Biochemist: The target is a HigA family addiction module antidote protein from Pseudomonadota.

Target sequence: MDTHLHHPHPGAILREDVLPALGLTVTEAAAQLDVTRATLSRVLNGRAAVSPEMALRIEAWLGRDRGGDAGLWLRMQANFDRHAAELRLRDHPLRVMRAPEAVPA

Starting minibinder: SSEKLRELIEEAAQLEPGDFPSKFDLRRYYKLLRLKNEVKRMDPSDPSFEEEVERRFDRVVEQLIEIAEAQLEEQRRR

Structure prediction before any mutation:
Amino acid sequence: MDTHLHHPHPGAILREDVLPALGLTVTEAAAQLDVTRATLSRVLNGRAAVSPEMALRIEAWLGRDRGGDAGLWLRMQANFDRHAAELRLRDHPLRVMRAPEAVPA
Amino acid sequence: SSEKLRELIEEAAQLEPGDFPSKFDLRRYYKLLRLKNEVKRMDPSDPSFEEEVERRFDRVVEQLIEIAEAQLEEQRRR
């Protein structure tokens, strides 16, 4: 099942869209973000999450007016993580009870 | 045609601040920016210029349609 088009890891958006558009190598982008190449590479390949600190680095790097809103990057990561968890739990449904409804007025 | 294509490339060059409520808007911006930069490096006097620009634009449109369709399917599952 191809999940990278529907729920891409945010690192894939950096790898496939942002870096090519800016004409940057991984080494150059890592230097601009003030992280090691290895750290950025793990994010680009989906091996590490976009952390809150990384999201703030992306915001400073791109600016909010060019898609760098840290909130956007964190939401994309959360959506990826949610979908990945849904796939893992498909064969092992959770046994969570529904919360009680609020008492009517 | 090539006039419609020029208009789309110009639209990408004029993306507004705060126009990124979703990953679709983010991906559209950077895919179009990449196309703009690629076209700037091409030779407009090349006989194949218009065909190659149209081919690259069509590829971007296909990718964006796939992304938009995936977002719509996700919304329907909620």

Structural biologist: All structures and binding changes here are computed predictions, not measurements.

Biochemist: The first step changes binder lysine 23 to glutamate, tyrosine 29 to glutamate and lysine 31 to arginine. They contact target His6/Pro8/Met76, Arg66 and Asp17, respectively. Claim: predicted binding improves. Agree or disagree?

Structural biologist: Disagree; it worsens. Arg31 keeps the salt bridge to target Asp17, but Glu23 loses the hydrogen bond to target His6's backbone and Glu29 loses steady contact. Either loss could matter.

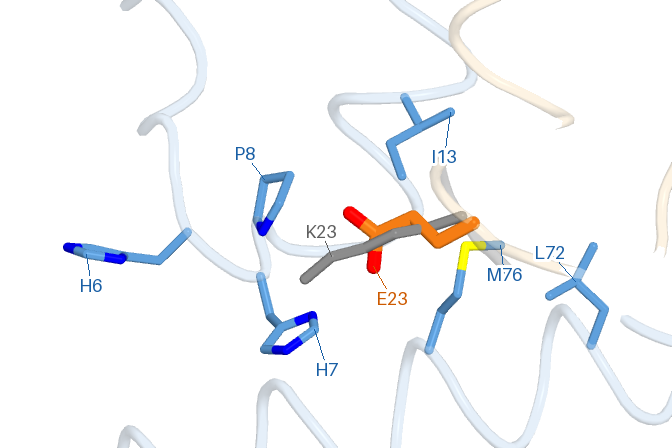
Lysine 23 to glutamate near target His6, Pro8 and Met76, with the old side chain gray, the new orange and target residues blue. These views use one predicted model apiece and draw its polar contacts as dashes; the text follows the consensus of the predictions, so the two can differ.

Biochemist: Next is arginine 56 to lysine, in binder helix 3, without steady target contact. Is that a predicted downgrade?

Structural biologist: No, an upgrade, and it becomes the parent sequence. Lys56 makes no steady contact either. Helix 3 contacts shift around target Leu5 and His6, so the effect may be indirect.

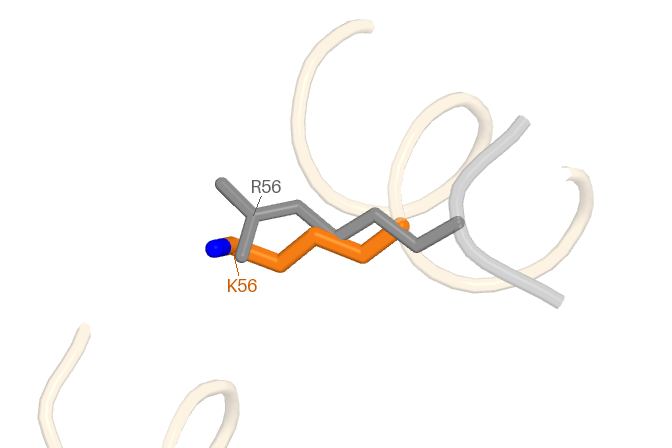
Arginine 56 to lysine, with no target residue nearby.

Biochemist: Now tyrosine 30 to glutamine, lysine 31 to serine and glutamate 66 to aspartate. Tyr30 lies against target Asp17, Val18, Ala21 and Arg66, Lys31 pairs with Asp17, and Glu66 grazes Leu5. Where does this land?

Structural biologist: Far below the parent sequence, with no reliable pose predicted. Removing both an aromatic anchor and a salt bridge is a plausible cause.

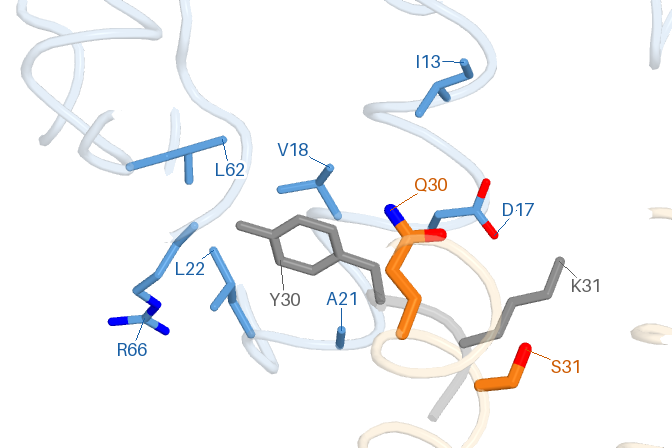
Tyrosine 30 to glutamine and lysine 31 to serine, overlaid on the earlier pose near target Asp17, Val18 and Arg66.

Biochemist: Lysine 23 to isoleucine replaces the helix 2 residue touching target His6, Pro8 and Met76. Is predicted binding up, down or flat?

Structural biologist: Down. Ile23 still meets target Pro8 and Met76 but cannot hydrogen-bond to His6, suggesting that lysine's reach and polar tip help.

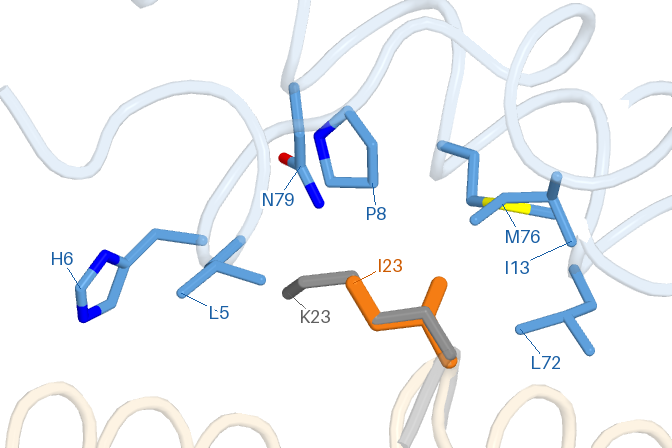
Lysine 23 to isoleucine near target His6, Pro8 and Met76.

Biochemist: Take phenylalanine 20 to leucine, lysine 31 to phenylalanine and arginine 34 to glutamine. These contact the target's Asp65–Gly67 loop, Asp17 and Pro20/Ala21, respectively. Better or worse?

Structural biologist: Far worse, by prediction. Gln34 adds a hydrogen bond to target Asp17's backbone, but Leu20 leaves the loop and Phe31 cannot form a salt bridge. Those losses probably dominate.

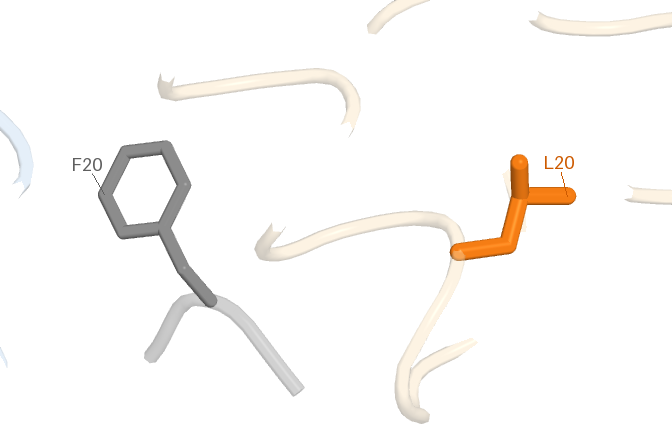
Phenylalanine 20 to leucine, with the old binder overlaid on the new pose.

Biochemist: Consider proline 21 to methionine, lysine 23 to glutamate and tyrosine 29 to glutamate. Pro21 grazes target Leu72 and Arg75, Lys23 bonds to His6, and Tyr29 brushes Arg66. Claim: this binds better.

Structural biologist: Disagree; it is predicted to bind far worse. Met21 and Glu29 lack steady contacts, and Glu23 keeps only target Met76. Weakened contact with target Asp65 may contribute too.

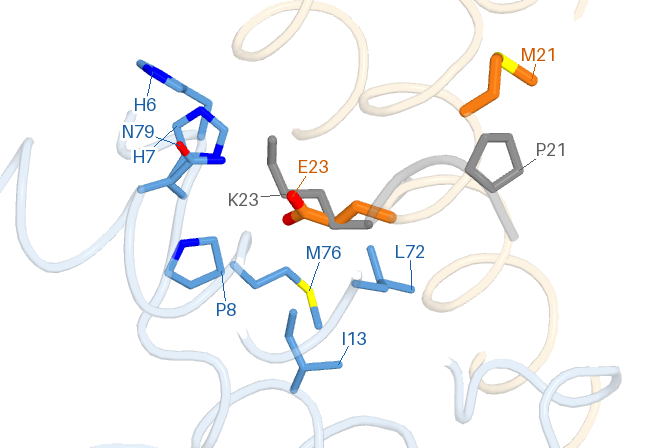
Lysine 23 to glutamate and proline 21 to methionine near target His6, Leu72 and Met76.

Biochemist: Is glutamine 71 to phenylalanine, at a helix 3 position lacking steady contact, a downgrade?

Structural biologist: Yes, a predicted downgrade. The ring finds no partner here, while binder Lys23 loses packing against target His6 and Pro8, perhaps through a small rearrangement.

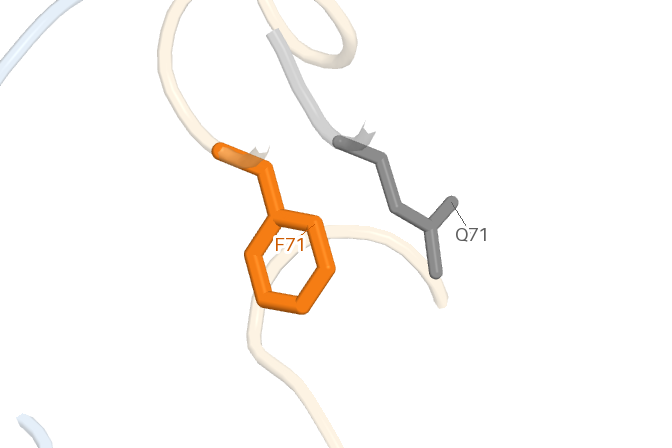
Glutamine 71 to phenylalanine, with no target residue nearby.

Biochemist: This step combines leucine 15 to phenylalanine, proline 21 to lysine and tyrosine 29 to arginine. Loop residue Leu15 has no steady partner; the others skim target Leu72/Arg75 and Arg66. Where does it land?

Structural biologist: Above the parent sequence in predicted binding, so all three carry forward. Phe15 rests against target Arg66, Lys21 remains peripheral and Arg29 lacks steady contact. An aromatic ring suits arginine, but no replacement can take sole credit.

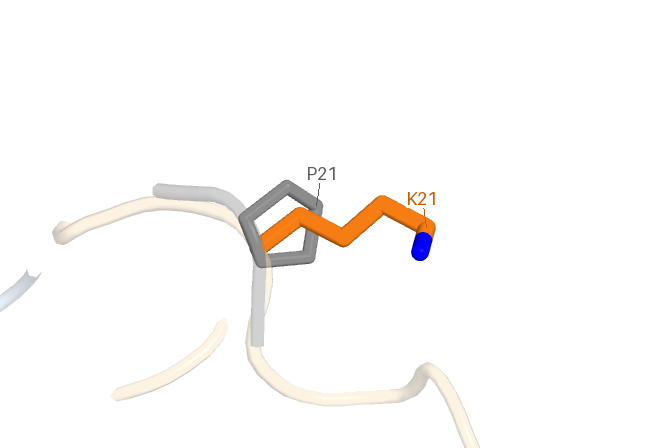
Proline 21 to lysine, with no target residue nearby.

Biochemist: Try phenylalanine 20 to glutamate, serine 22 to alanine and glutamine 71 to phenylalanine. Phe20 covers the target's Asp65–Gly67 loop, Ser22 grazes Leu72, and Gln71 has no steady partner. Up, down or flat?

Structural biologist: Predicted down. Ala22 meets target Leu72 and Phe71 meets His6, but Glu20 leaves the loop and Phe15 loses Arg66, which may outweigh those gains.

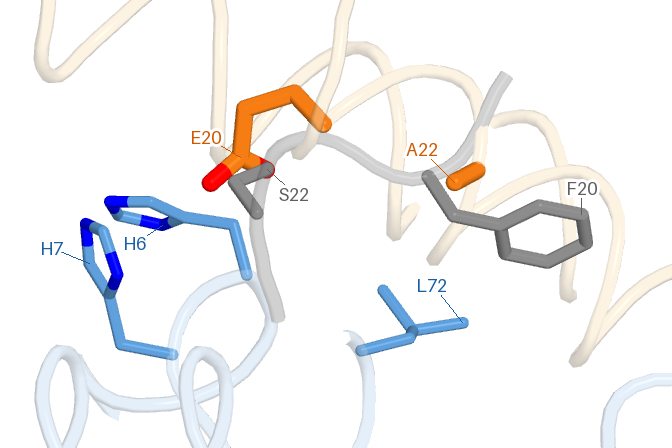
Phenylalanine 20 to glutamate and serine 22 to alanine near target His6, His7 and Leu72, with the old binder overlaid on the new pose.

Biochemist: What about serine 22 to alanine, lysine 23 to isoleucine and glutamine 71 to phenylalanine? Ser22 skims target Leu72, Lys23 reaches His6, Pro8 and Met76, and Gln71 has no steady partner. Better or worse?

Structural biologist: Predicted worse. Ala22 contacts target Leu72, but Ile23 retains only Met76 and Phe71 merely brushes His6. Binder Phe15 and Phe20 also lose target Arg66, a possible further cost.

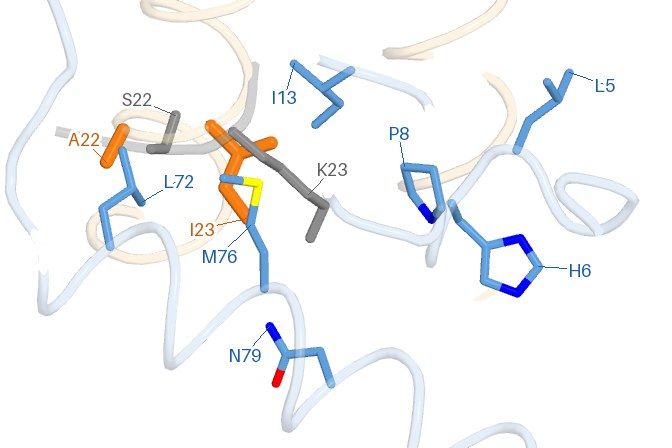
Lysine 23 to isoleucine and serine 22 to alanine near target His6, Leu72 and Met76.

Biochemist: Now serine 22 to alanine alone, at the edge of target Leu72. Claim: it binds better.

Structural biologist: Disagree; predicted binding is far worse. The methyl group fits against target Leu72, and binder Asp19 pairs with target Arg75. However, Phe15 and Phe20 lose target Arg66, apparently an unfavorable trade in this sequence.

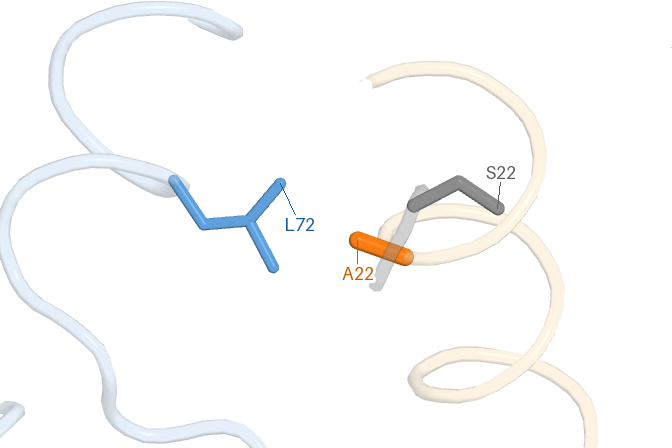
Serine 22 to alanine beside target Leu72.

Biochemist: Lysine 21 only skims target Leu72 and Arg75. Is lysine 21 to glutamate a downgrade?

Structural biologist: Yes, a large predicted one, although an acid near arginine sounds attractive. The contacts are unchanged and do not explain it.

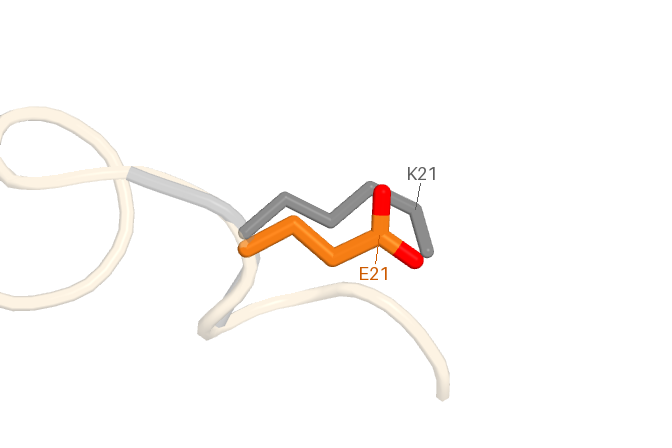
Lysine 21 to glutamate, with no target residue close enough to draw.

Biochemist: Leucine 33, in helix 2, rests on target Ala21. Where does leucine 33 to tryptophan land?

Structural biologist: Far below the parent sequence, computationally. Trp33 reaches target Leu22 and Arg66, but the pose shifts and binder Phe20, Lys23 and Lys31 lose contacts. The ring is probably too bulky.

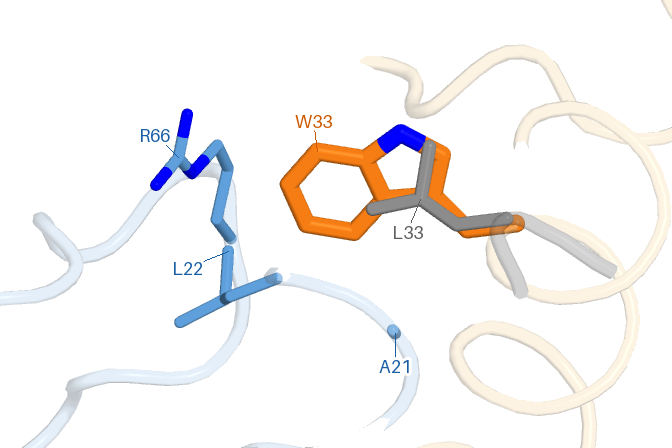
Leucine 33 to tryptophan near target Ala21, Leu22 and Arg66.

Biochemist: Next come phenylalanine 20 to leucine, lysine 31 to leucine and glutamate 66 to aspartate. They touch the target's Asp65–Gly67 loop, Asp17 and, lightly, Leu5. Up, down or flat?

Structural biologist: Sharply down in the prediction. Leu20 keeps target Arg66 and Gly67, and binder Asp66 still grazes target Leu5. Leu31 loses target Asp17, making the missing salt bridge a suspect again.

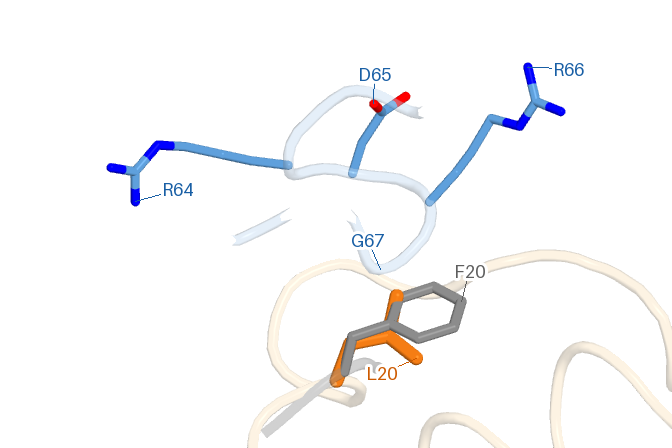
Phenylalanine 20 to leucine beside target Asp65, Arg66 and Gly67.

Biochemist: Tyrosine 30 contacts target Asp17, Val18, Ala21 and Leu22, and hydrogen-bonds to Arg66's backbone. Would tyrosine 30 to isoleucine bind better or worse?

Structural biologist: Far worse, with no dependable pose predicted. Isoleucine lacks both the broad ring and the hydroxyl, so hydrophobicity alone seems insufficient.

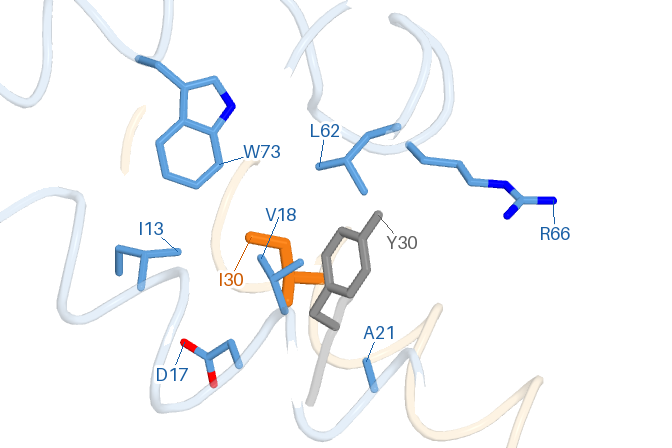
Tyrosine 30 to isoleucine near target Asp17, Val18, Ala21 and Arg66.

Biochemist: Take serine 22 to alanine, lysine 23 to isoleucine and lysine 36 to arginine. Ser22 borders target Leu72, Lys23 meets His6, Pro8 and Met76, and Lys36 lacks steady contact. Claim: this binds better.

Structural biologist: Disagree; it is predicted worse. Ala22 meets target Leu72, Ile23 holds only Met76, and Arg36 finds no partner. Lost contacts from Phe15 and Phe20 to target Arg66 may again contribute.

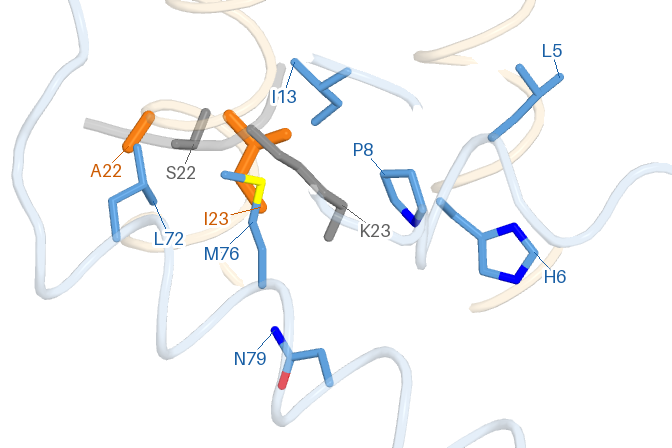
Lysine 23 to isoleucine and serine 22 to alanine near target Pro8, Leu72 and Met76.

Biochemist: Consider glutamate 11 to leucine, in helix 1, with serine 22 to alanine and glutamine 71 to phenylalanine. Ser22 grazes target Leu72; the others lack steady contacts. A downgrade?

Structural biologist: No, a predicted upgrade, and all three are kept. Ala22 meets target Leu72 and Phe71 reaches Pro8, while Leu11 has no steady partner. Phe15 and Phe20 lose target Arg66, but Asp19 pairs with target Arg75 and Arg29 hydrogen-bonds to Asp65's backbone. Ala22 and Phe71 each hurt alone in their earlier settings, so the gain may depend on the combination or on Leu11.

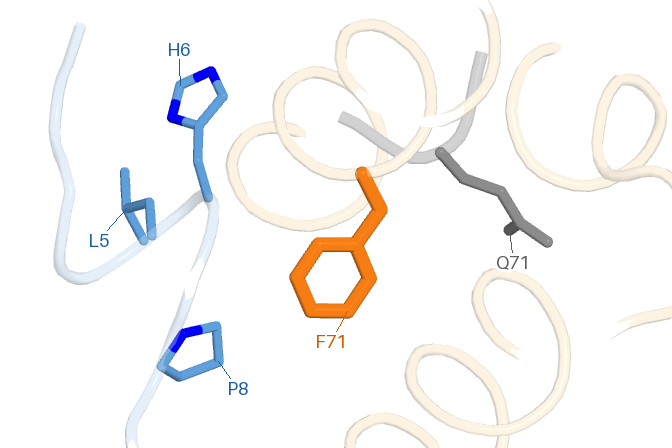
Glutamine 71 to phenylalanine near target Leu5, His6 and Pro8.

Biochemist: Which design is best overall?

Structural biologist: That one, predicted to bind far better than the start, with a confidently modelled interface. It carries Leu11, Phe15, Lys21, Ala22, Arg29, Lys56 and Phe71.

Final sequence: SSEKLRELIELAAQFEPGDFKAKFDLRRRYKLLRLKNEVKRMDPSDPSFEEEVERKFDRVVEQLIEIAEAFLEEQRRR

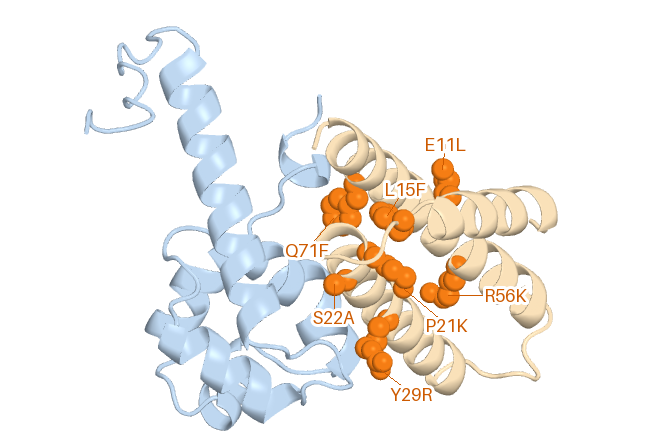
The final complex, target pale blue and binder pale orange, with changed side chains as orange spheres.

Biochemist: What does this target want from a binder?

Structural biologist: The predictions favor an interface built on binder helix 2. Tyr30 supplies a ring against target Val18, Ala21 and Leu62, plus a hydrogen bond to Arg66's backbone. Hydrophobic Leu26, never varied, covers target Ile13, Trp73 and Met76. Positive side chains at binder positions 27 and 31 complement target Glu16 and Asp17, while binder Asp19 pairs with target Arg75. Helix 3 adds contacts along target Leu5–Pro8.

They also favor lysine at binder position 23 and a moderate-sized hydrophobic residue at 33. They disfavor losing Tyr30, glutamate at 21, tryptophan at 33 and probably a neutral residue at 31. Ala22 and Phe71 are favored only together with Leu11, so an added contact needs judging against what it displaces.